The target, a repeat domain-containing protein from Streptomyces, had the sequence: MNFTREVGGGWTGMDKVAAADFNGDGDGDLVATKKTTGELFLYIGNGKGGFKSTDDIGHGWTGIEQLAAGDFTGDGKADIVAVNKTDATLHLYTGNGSGVTHTKQIGSGWSKMTNLAAGDFNGDNRADVIATREDTGSLLLYPGTSGGGIGSGIEIGTSFNVMSHLTLTDINSDGRADVVAINRNSGDLFLYTSKSNSLNSGTAIGHGWNTFKHLI

The starting design, a 66-residue minibinder, had the sequence: MILYESPNIKIKEEDGDYVLIFKPKSKPEEEYPYLRLPKEEFEKSNAKLIVVDIDGILFTINFKEQ

Folding the sequences together gives this model.
Amino acid sequence: MNFTREVGGGWTGMDKVAAADFNGDGDGDLVATKKTTGELFLYIGNGKGGFKSTDDIGHGWTGIEQLAAGDFTGDGKADIVAVNKTDATLHLYTGNGSGVTHTKQIGSGWSKMTNLAAGDFNGDNRADVIATREDTGSLLLYPGTSGGGIGSGIEIGTSFNVMSHLTLTDINSDGRADVVAINRNSGDLFLYTSKSNSLNSGTAIGHGWNTFKHLI
Amino acid sequence: MILYESPNIKIKEEDGDYVLIFKPKSKPEEEYPYLRLPKEEFEKSNAKLIVVDIDGILFTINFKEQ
Repeated sequence: MNFTREVGGGWTGMDKVAAADFNGDGDGDLVATKKTTGELFLYIGNGKGGFKSTDDIGHGWTGIEQLAAGDFTGDGKADIVAVNKTDATLHLYTGNGSGVTHTKQIGSGWSKMTNLAAGDFNGDNRADVIATREDTGSLLLYPGTSGGGIGSGIEIGTSFNVMSHLTLTDINSDGRADVVAINRNSGDLFLYTSKSNSLNSGTAIGHGWNTFKHLI
Repeated sequence: MILYESPNIKIKEEDGDYVLIFKPKSKPEEEYPYLRLPKEEFEKSNAKLIVVDIDGILFTINFKEQ
């Protein structure tokens, strides 16, 4: 049993990171935005926890508040959804395997949304969007639709405004992305397995995750 | 059983789980953050890359068998 691990210093210059299969080879890749320049970098995974290439694929990403990655267009190559910082609109950027291109606005009124994540939550092979509505604590599912859009929000959880570092991944191999998040009050890491358009009860799978700015 | 150890991370197998223990310099050992992953479920999942940012260091963890 082998773990492949890479530990990279210098990531303090990156402010937004998302993981998905951008080039369609079945291996996880990363995109990251450089905080000072707004460059978007694509890191093509080697299937072993490392990267076989790194490419500068865009600029202007200082204007983005949040981003998430998933296959919204159904072509087997990850896309990006992103919240515009200035007007709080949600936009689709379509991936072609080696880069992304802005396609369209897919939402508005996202100024109170946090914990943006993407993945195939309901198992229909299209990426969905989830986010926390900060002022109510509602965790909302926005199902992906044909053509790369999203549907109406569905409440799938409550009190998620105490959660941070929310991500989607299929932990139990049932074809539906599950929720992993940190409760920043307790420091517990929770797993919530998905059940179509809802979540099962959370299970604590870790501890010690509250506040990493070297809290003493 | 310890599977991997470095100054920044320890990975062990315990009671059918992978246990990943991160070692931020700001915390004593008894307060190290950890996560516990069921080995059987995780080895058959589509989750191939775990990304964690601790103390400005990015950790990428791949459970895919080569």

The site offered two stretches of exposed backbone. Binder strand 4 paired with target Ile205 and His207, and strand 6 with target Glu6 and Gly8. Around these hydrogen bonds, nonpolar binder side chains met target Phe3, Trp11, Ile171, Trp209 and Phe212. All structures and binding outcomes here were computer predictions, not measurements. Each variant was made from, and compared with, the best binder so far, called the parent sequence.

Arg36Trp, in strand 4, was predicted to be neutral. Tryptophan kept the backbone hydrogen bond to target Ile205 and added contact along target Ala204 to Gly206. The extra surface brought no net advantage, and arginine stayed.

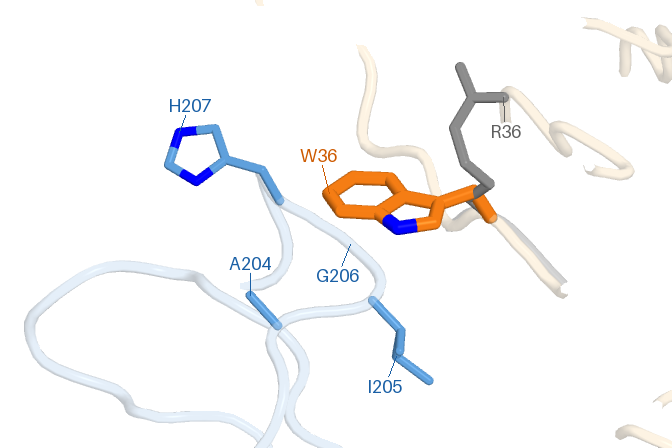
Arg36Trp beside target Ala204 to His207, with the old side chain gray, the new one orange and target residues blue. In every panel, a dashed line is a polar contact in that particular model; the text follows the consensus of the predictions, so the two can differ.

Lys44Leu, in the binder's helix, left predicted affinity about level and was not kept. The residue lost its backbone hydrogen bond to target Ser173, a loss perhaps offset by new contacts elsewhere with target Phe3, Thr4 and Val7.

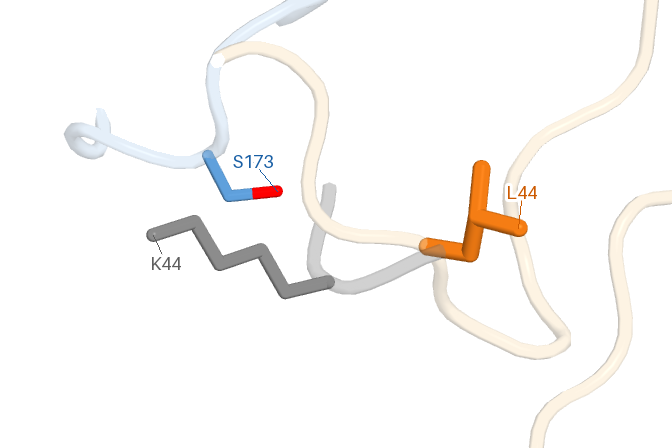
Lys44Leu near target Ser173.

Lys48Glu, in strand 5, was favored by the calculation and entered the parent sequence. Neither residue more than grazed the target, so direct contacts did not explain the gain. It may have come from adjustments elsewhere, including hydrogen bonds from binder Ser45 and Gly56 to the backbone of target Ile171 and Gly10, respectively.

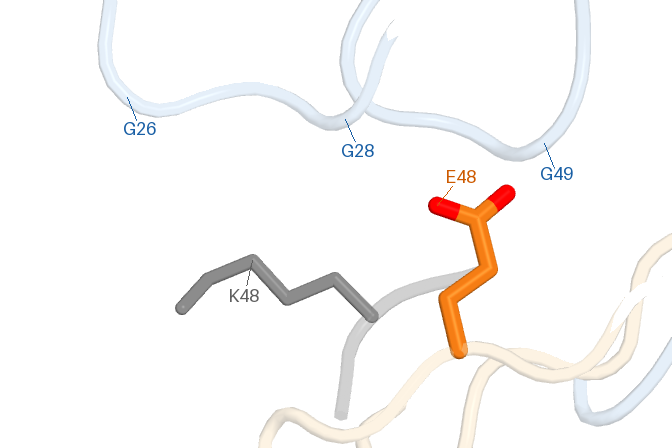
Lys48Glu with target Gly26, Gly28 and Gly49.

Ile61Leu+Phe63Tyr ranked worse. Binder position 61, in strand 6, remained at the margin of the interface, while the aromatic ring at loop position 63 moved from target Ile171 to Phe3. The added hydroxyl may have suited the nonpolar isoleucine poorly, but neither mutation was tried alone.

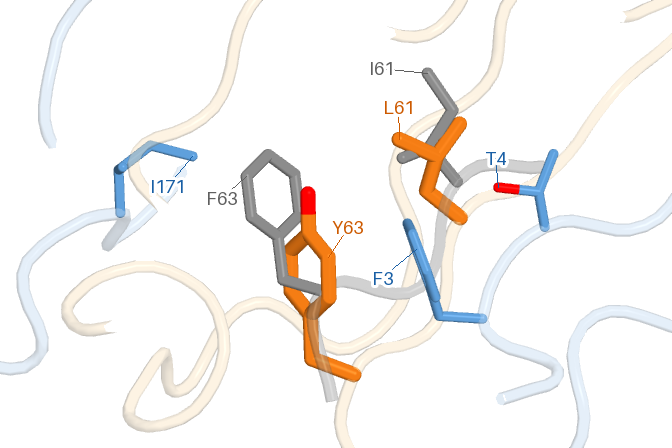
Ile61Leu+Phe63Tyr with target Phe3, Thr4 and Ile171.

With Pro24Leu, predicted affinity rose sharply, and the mutation was carried forward. This loop position had no persistent target contact before or after. In strand 5, however, binder Leu49 gained contact with target Thr169, and binder Val51 with target Leu215. Releasing proline's backbone constraint may have let the binder settle differently.

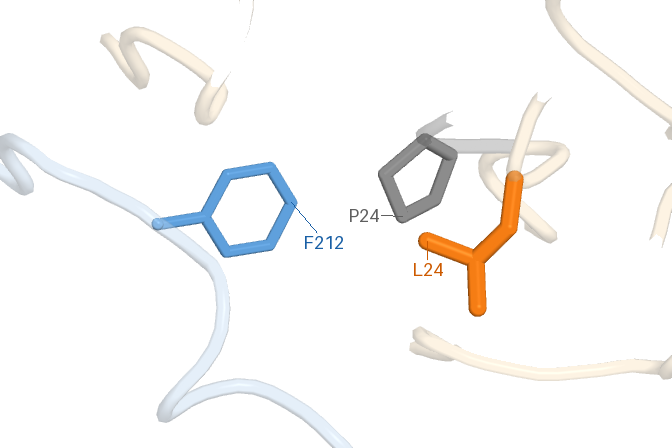
Pro24Leu and target Phe212.

Ile50Thr was strongly disfavored by the calculation. In the parent sequence, this strand 5 isoleucine lay against target Ile216 and paired with its backbone. Threonine is also branched, but smaller and more polar. The variant could not be placed reliably on the target, leaving the structural cause unknown.

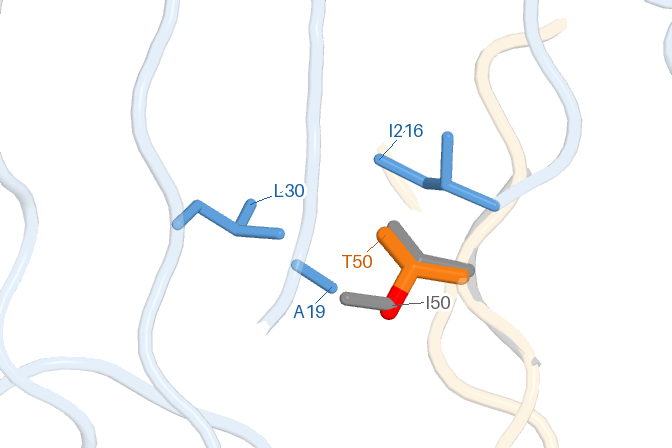
Ile50Thr with target Ala19, Leu30 and Ile216.

Glu41Val+Ile50Thr+Ile54Leu ranked better and became the parent sequence. Here Thr50 preserved both interactions with target Ile216. Binder Val41, in the helix, only brushed target Ile171, while Leu54, in a loop, rested on target Thr211, which isoleucine had scarcely reached. One or both companion mutations apparently made threonine acceptable, showing how much a residue's effect can depend on the surrounding sequence.

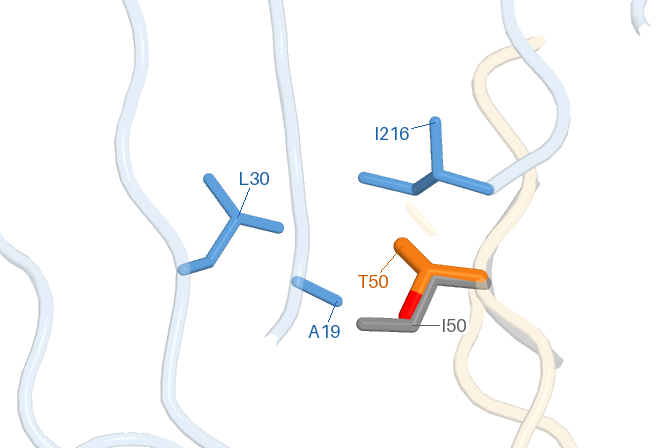
The Ile50Thr mutation of the triple variant, with target Ala19, Leu30 and Ile216.

Arg36His was predicted to be deleterious. Histidine retained the backbone bond to target Ile205 and also leaned against that residue. Elsewhere, contacts with target Asn2 disappeared, as did the hydrogen bond from binder Ser45 to target Asp170, and these losses may have mattered more. As with tryptophan, added contact here brought no predicted benefit.

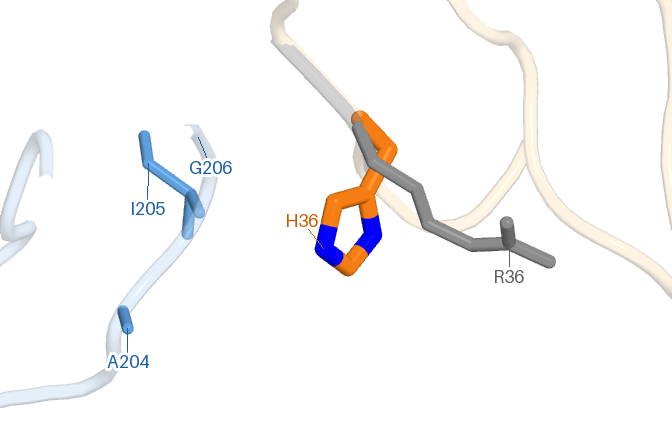
Arg36His alongside target Ala204, Ile205 and Gly206.

Lys27Leu made little difference to predicted affinity and was set aside. Leucine reached target Thr211 from a loop where lysine had lacked a steady partner, but this contact seemed to contribute little.

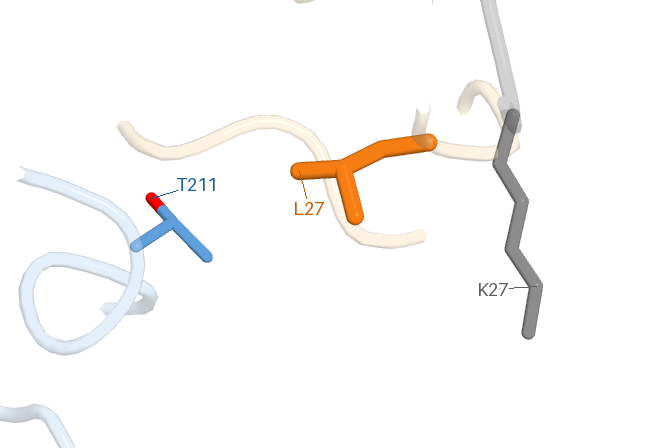
Lys27Leu near target Thr211.

Ile9Thr+Ile57Leu ranked about the same as the parent sequence, which was retained. In strand 2, the smaller threonine largely withdrew from target Thr4. In strand 6, leucine kept the contact with target Glu6 and extended to Gly8. A loss and a gain may have cancelled, or both may have been negligible.

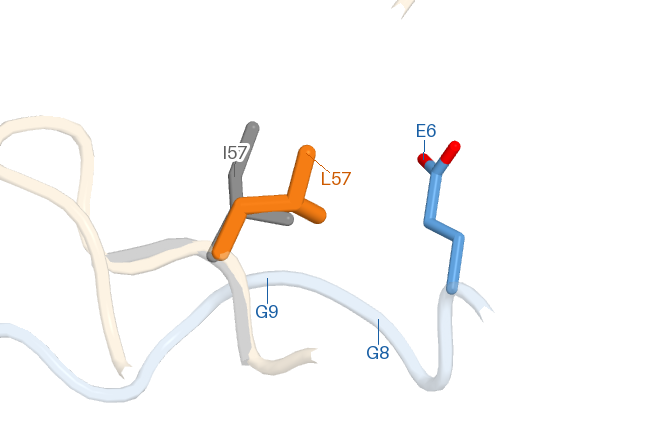
Ile57Leu with target Glu6, Gly8 and Gly9.

Predicted affinity fell steeply with Tyr34Ile+Asp53Gln+Gln66Lys. Binder Tyr34 had lain over target Gly206 and His207, with its backbone bonded to target His207 and Trp209. Binder Asp53 had contacted target Phe212, and the terminal Gln66 had met target Gly47 and Lys48. Removing the aromatic ring from strand 4 was one plausible cause, but no trustworthy complex emerged and the three effects could not be separated.

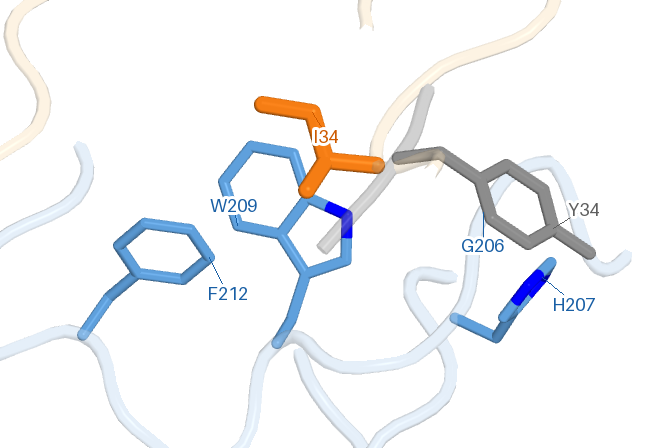
Tyr34Ile with target Gly206, His207, Trp209 and Phe212.

The calculation disfavored Asn62Trp, in strand 6. The backbone bond to target Phe3 survived, and tryptophan added contact with target Lys48 and Gly49. Other binder residues lost touch with target Asn2 and Thr4, suggesting that the large ring was accommodated at a cost nearby.

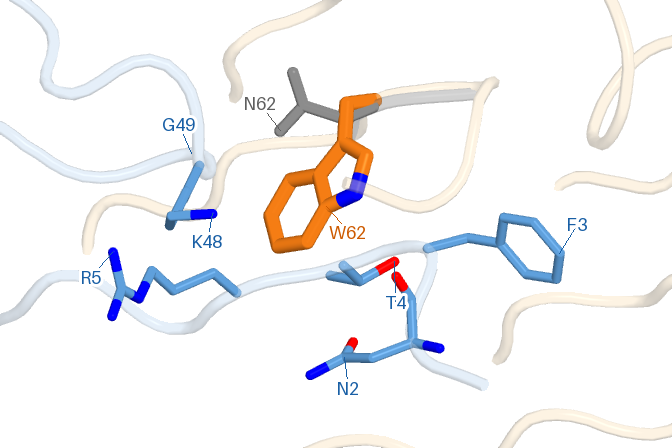
Asn62Trp among target Asn2 to Arg5, Lys48 and Gly49.

Asp53Leu ranked far worse. The strand 5 aspartate had rested against target Phe212, whereas leucine only skimmed target Phe212 and Lys213. Greater hydrophobicity thus gave no better fit, even beside an aromatic ring. Aspartate's compact, charged side chain may have supported the local conformation.

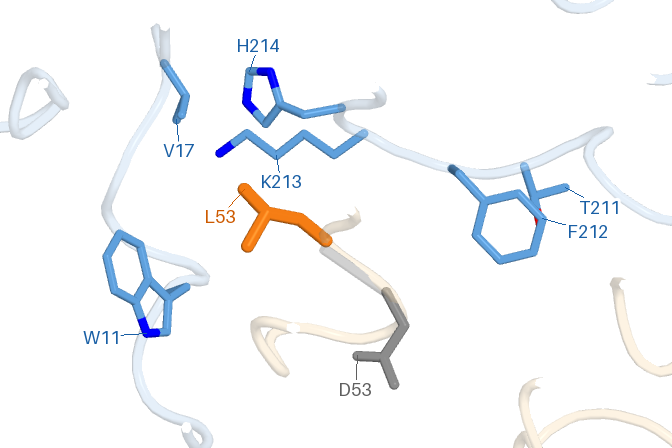
Asp53Leu with target Trp11 and Thr211 to His214.

Phe22Ile+Phe42Leu+Ala47Ser lowered predicted affinity. In a binder loop, Ser47 added hydrogen bonds to target Thr169 and the backbone of target Asp170 and Ile171. However, position 22 in strand 3 lost target Thr4 and Trp209, keeping only Phe212, and position 42 in the helix lost target Phe3. The loss of aromatic packing probably outweighed the new bonds, whose partners must first shed water.

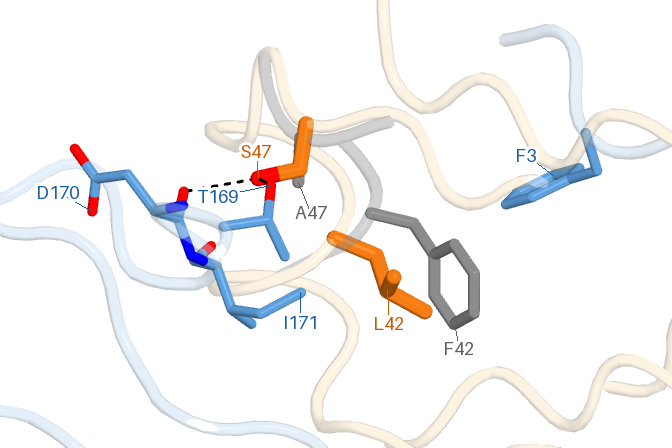
Phe42Leu+Ala47Ser with target Phe3 and Thr169 to Ile171.

Leu35Tyr+Asn46Tyr was predicted to be strongly deleterious. In strand 4, Tyr35 contacted target Trp209 where leucine had contacted target Ile205, while loop position 46 stayed in only glancing contact with target Ser173. Bulk at position 35 seemed the likelier cause, although it was not tested alone.

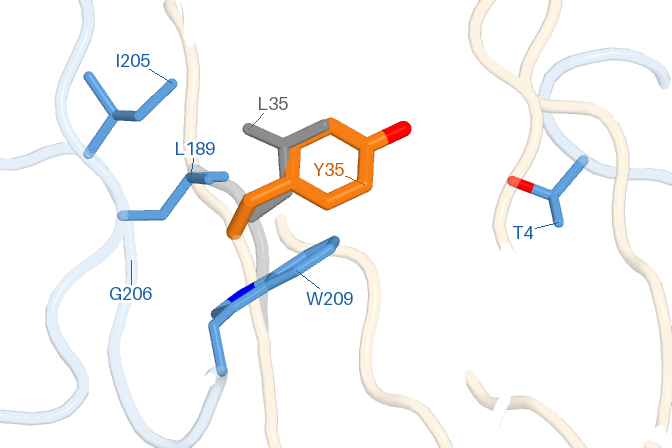
Leu35Tyr with target Leu189, Ile205 and Trp209.

Glu48Lys+Ile57Leu was predicted to be beneficial, and both mutations joined the parent sequence. The restored lysine made a backbone hydrogen bond to target Thr169, which glutamate had hardly touched, and Leu57 again added target Gly8 to its contact with Glu6. Neither mutation could be credited alone. Because swaps in both directions at binder position 48 accompanied gains, a simple charge preference seemed unlikely.

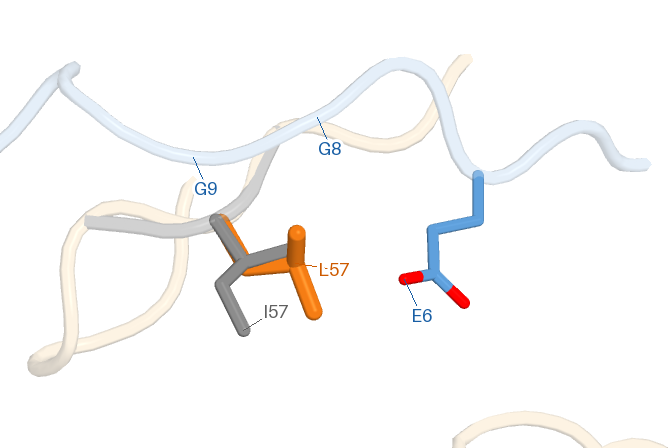
Ile57Leu beside target Glu6, Gly8 and Gly9.

With Gly56Ser, predicted affinity fell. The strand 6 glycine had paired with the backbone of target Gly10 and Trp11. Serine gave up that pairing, instead lying against target Trp11 and Thr12 and hydrogen bonding to target Thr12 and Lys213. Glycine's lack of a side chain probably permitted a backbone approach that serine could not match.

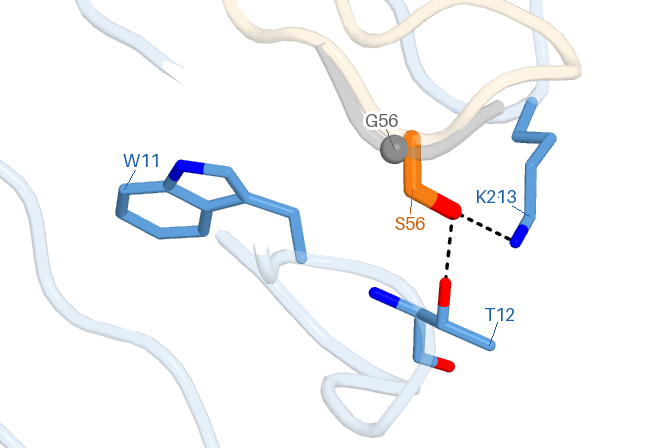
Gly56Ser with target Trp11, Thr12 and Lys213.

The best design was the one produced by Glu48Lys+Ile57Leu. It ranked far better than the start, and its interface was predicted with confidence. With position 48 back to lysine, its net mutations were Pro24Leu+Glu41Val+Ile50Thr+Ile54Leu+Ile57Leu.

Its sequence was: MILYESPNIKIKEEDGDYVLIFKLKSKPEEEYPYLRLPKEVFEKSNAKLTVVDLDGLLFTINFKEQ

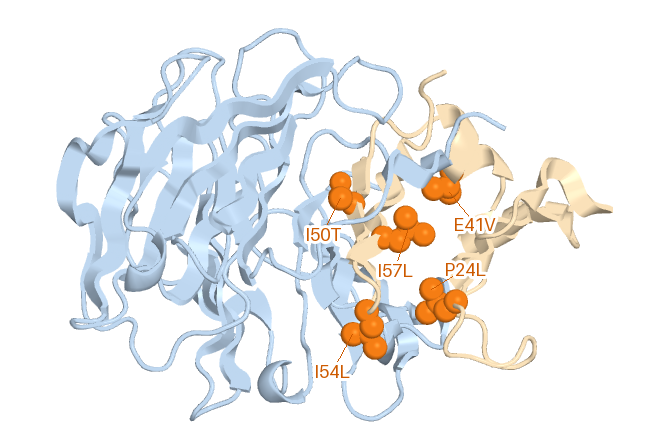
The final complex, with the target pale blue, the binder pale orange and side chains that differ from the start as orange spheres.

The predictions favored a binder that paired with the target's backbone along three segments. Binder Tyr34 and Arg36 paired with target His207 and Ile205, and binder Thr50 and Val52 with target Ile216, His214 and Lys213. Binder Gly56, Leu58, Thr60 and Asn62 ran along the target between Trp11 and Phe3.

Around this framework, the favored side chains were largely nonpolar. Aromatic rings suited binder position 22 against target Trp209 and Phe212, position 42 against target Phe3, and position 34 over target Gly206 and His207. Leucine suited binder position 35 against target Ile205, position 57 beside target Gly8, and positions 24 and 54, both of which met target Thr211 in the final complex. Apart from Leu24, these preferences rested on combined mutations. Single mutations supported keeping glycine at 56, aspartate at 53, asparagine at 62 and arginine rather than histidine at 36, while threonine at 50 was tolerated only with accompanying changes.

The calculations argued against shrinking the aromatic side chains, placing bulky rings at binder positions 35 or 62, and trading backbone pairing for side-chain hydrogen bonds. Added contact alone, as at binder positions 27 and 36, was not enough to raise predicted affinity.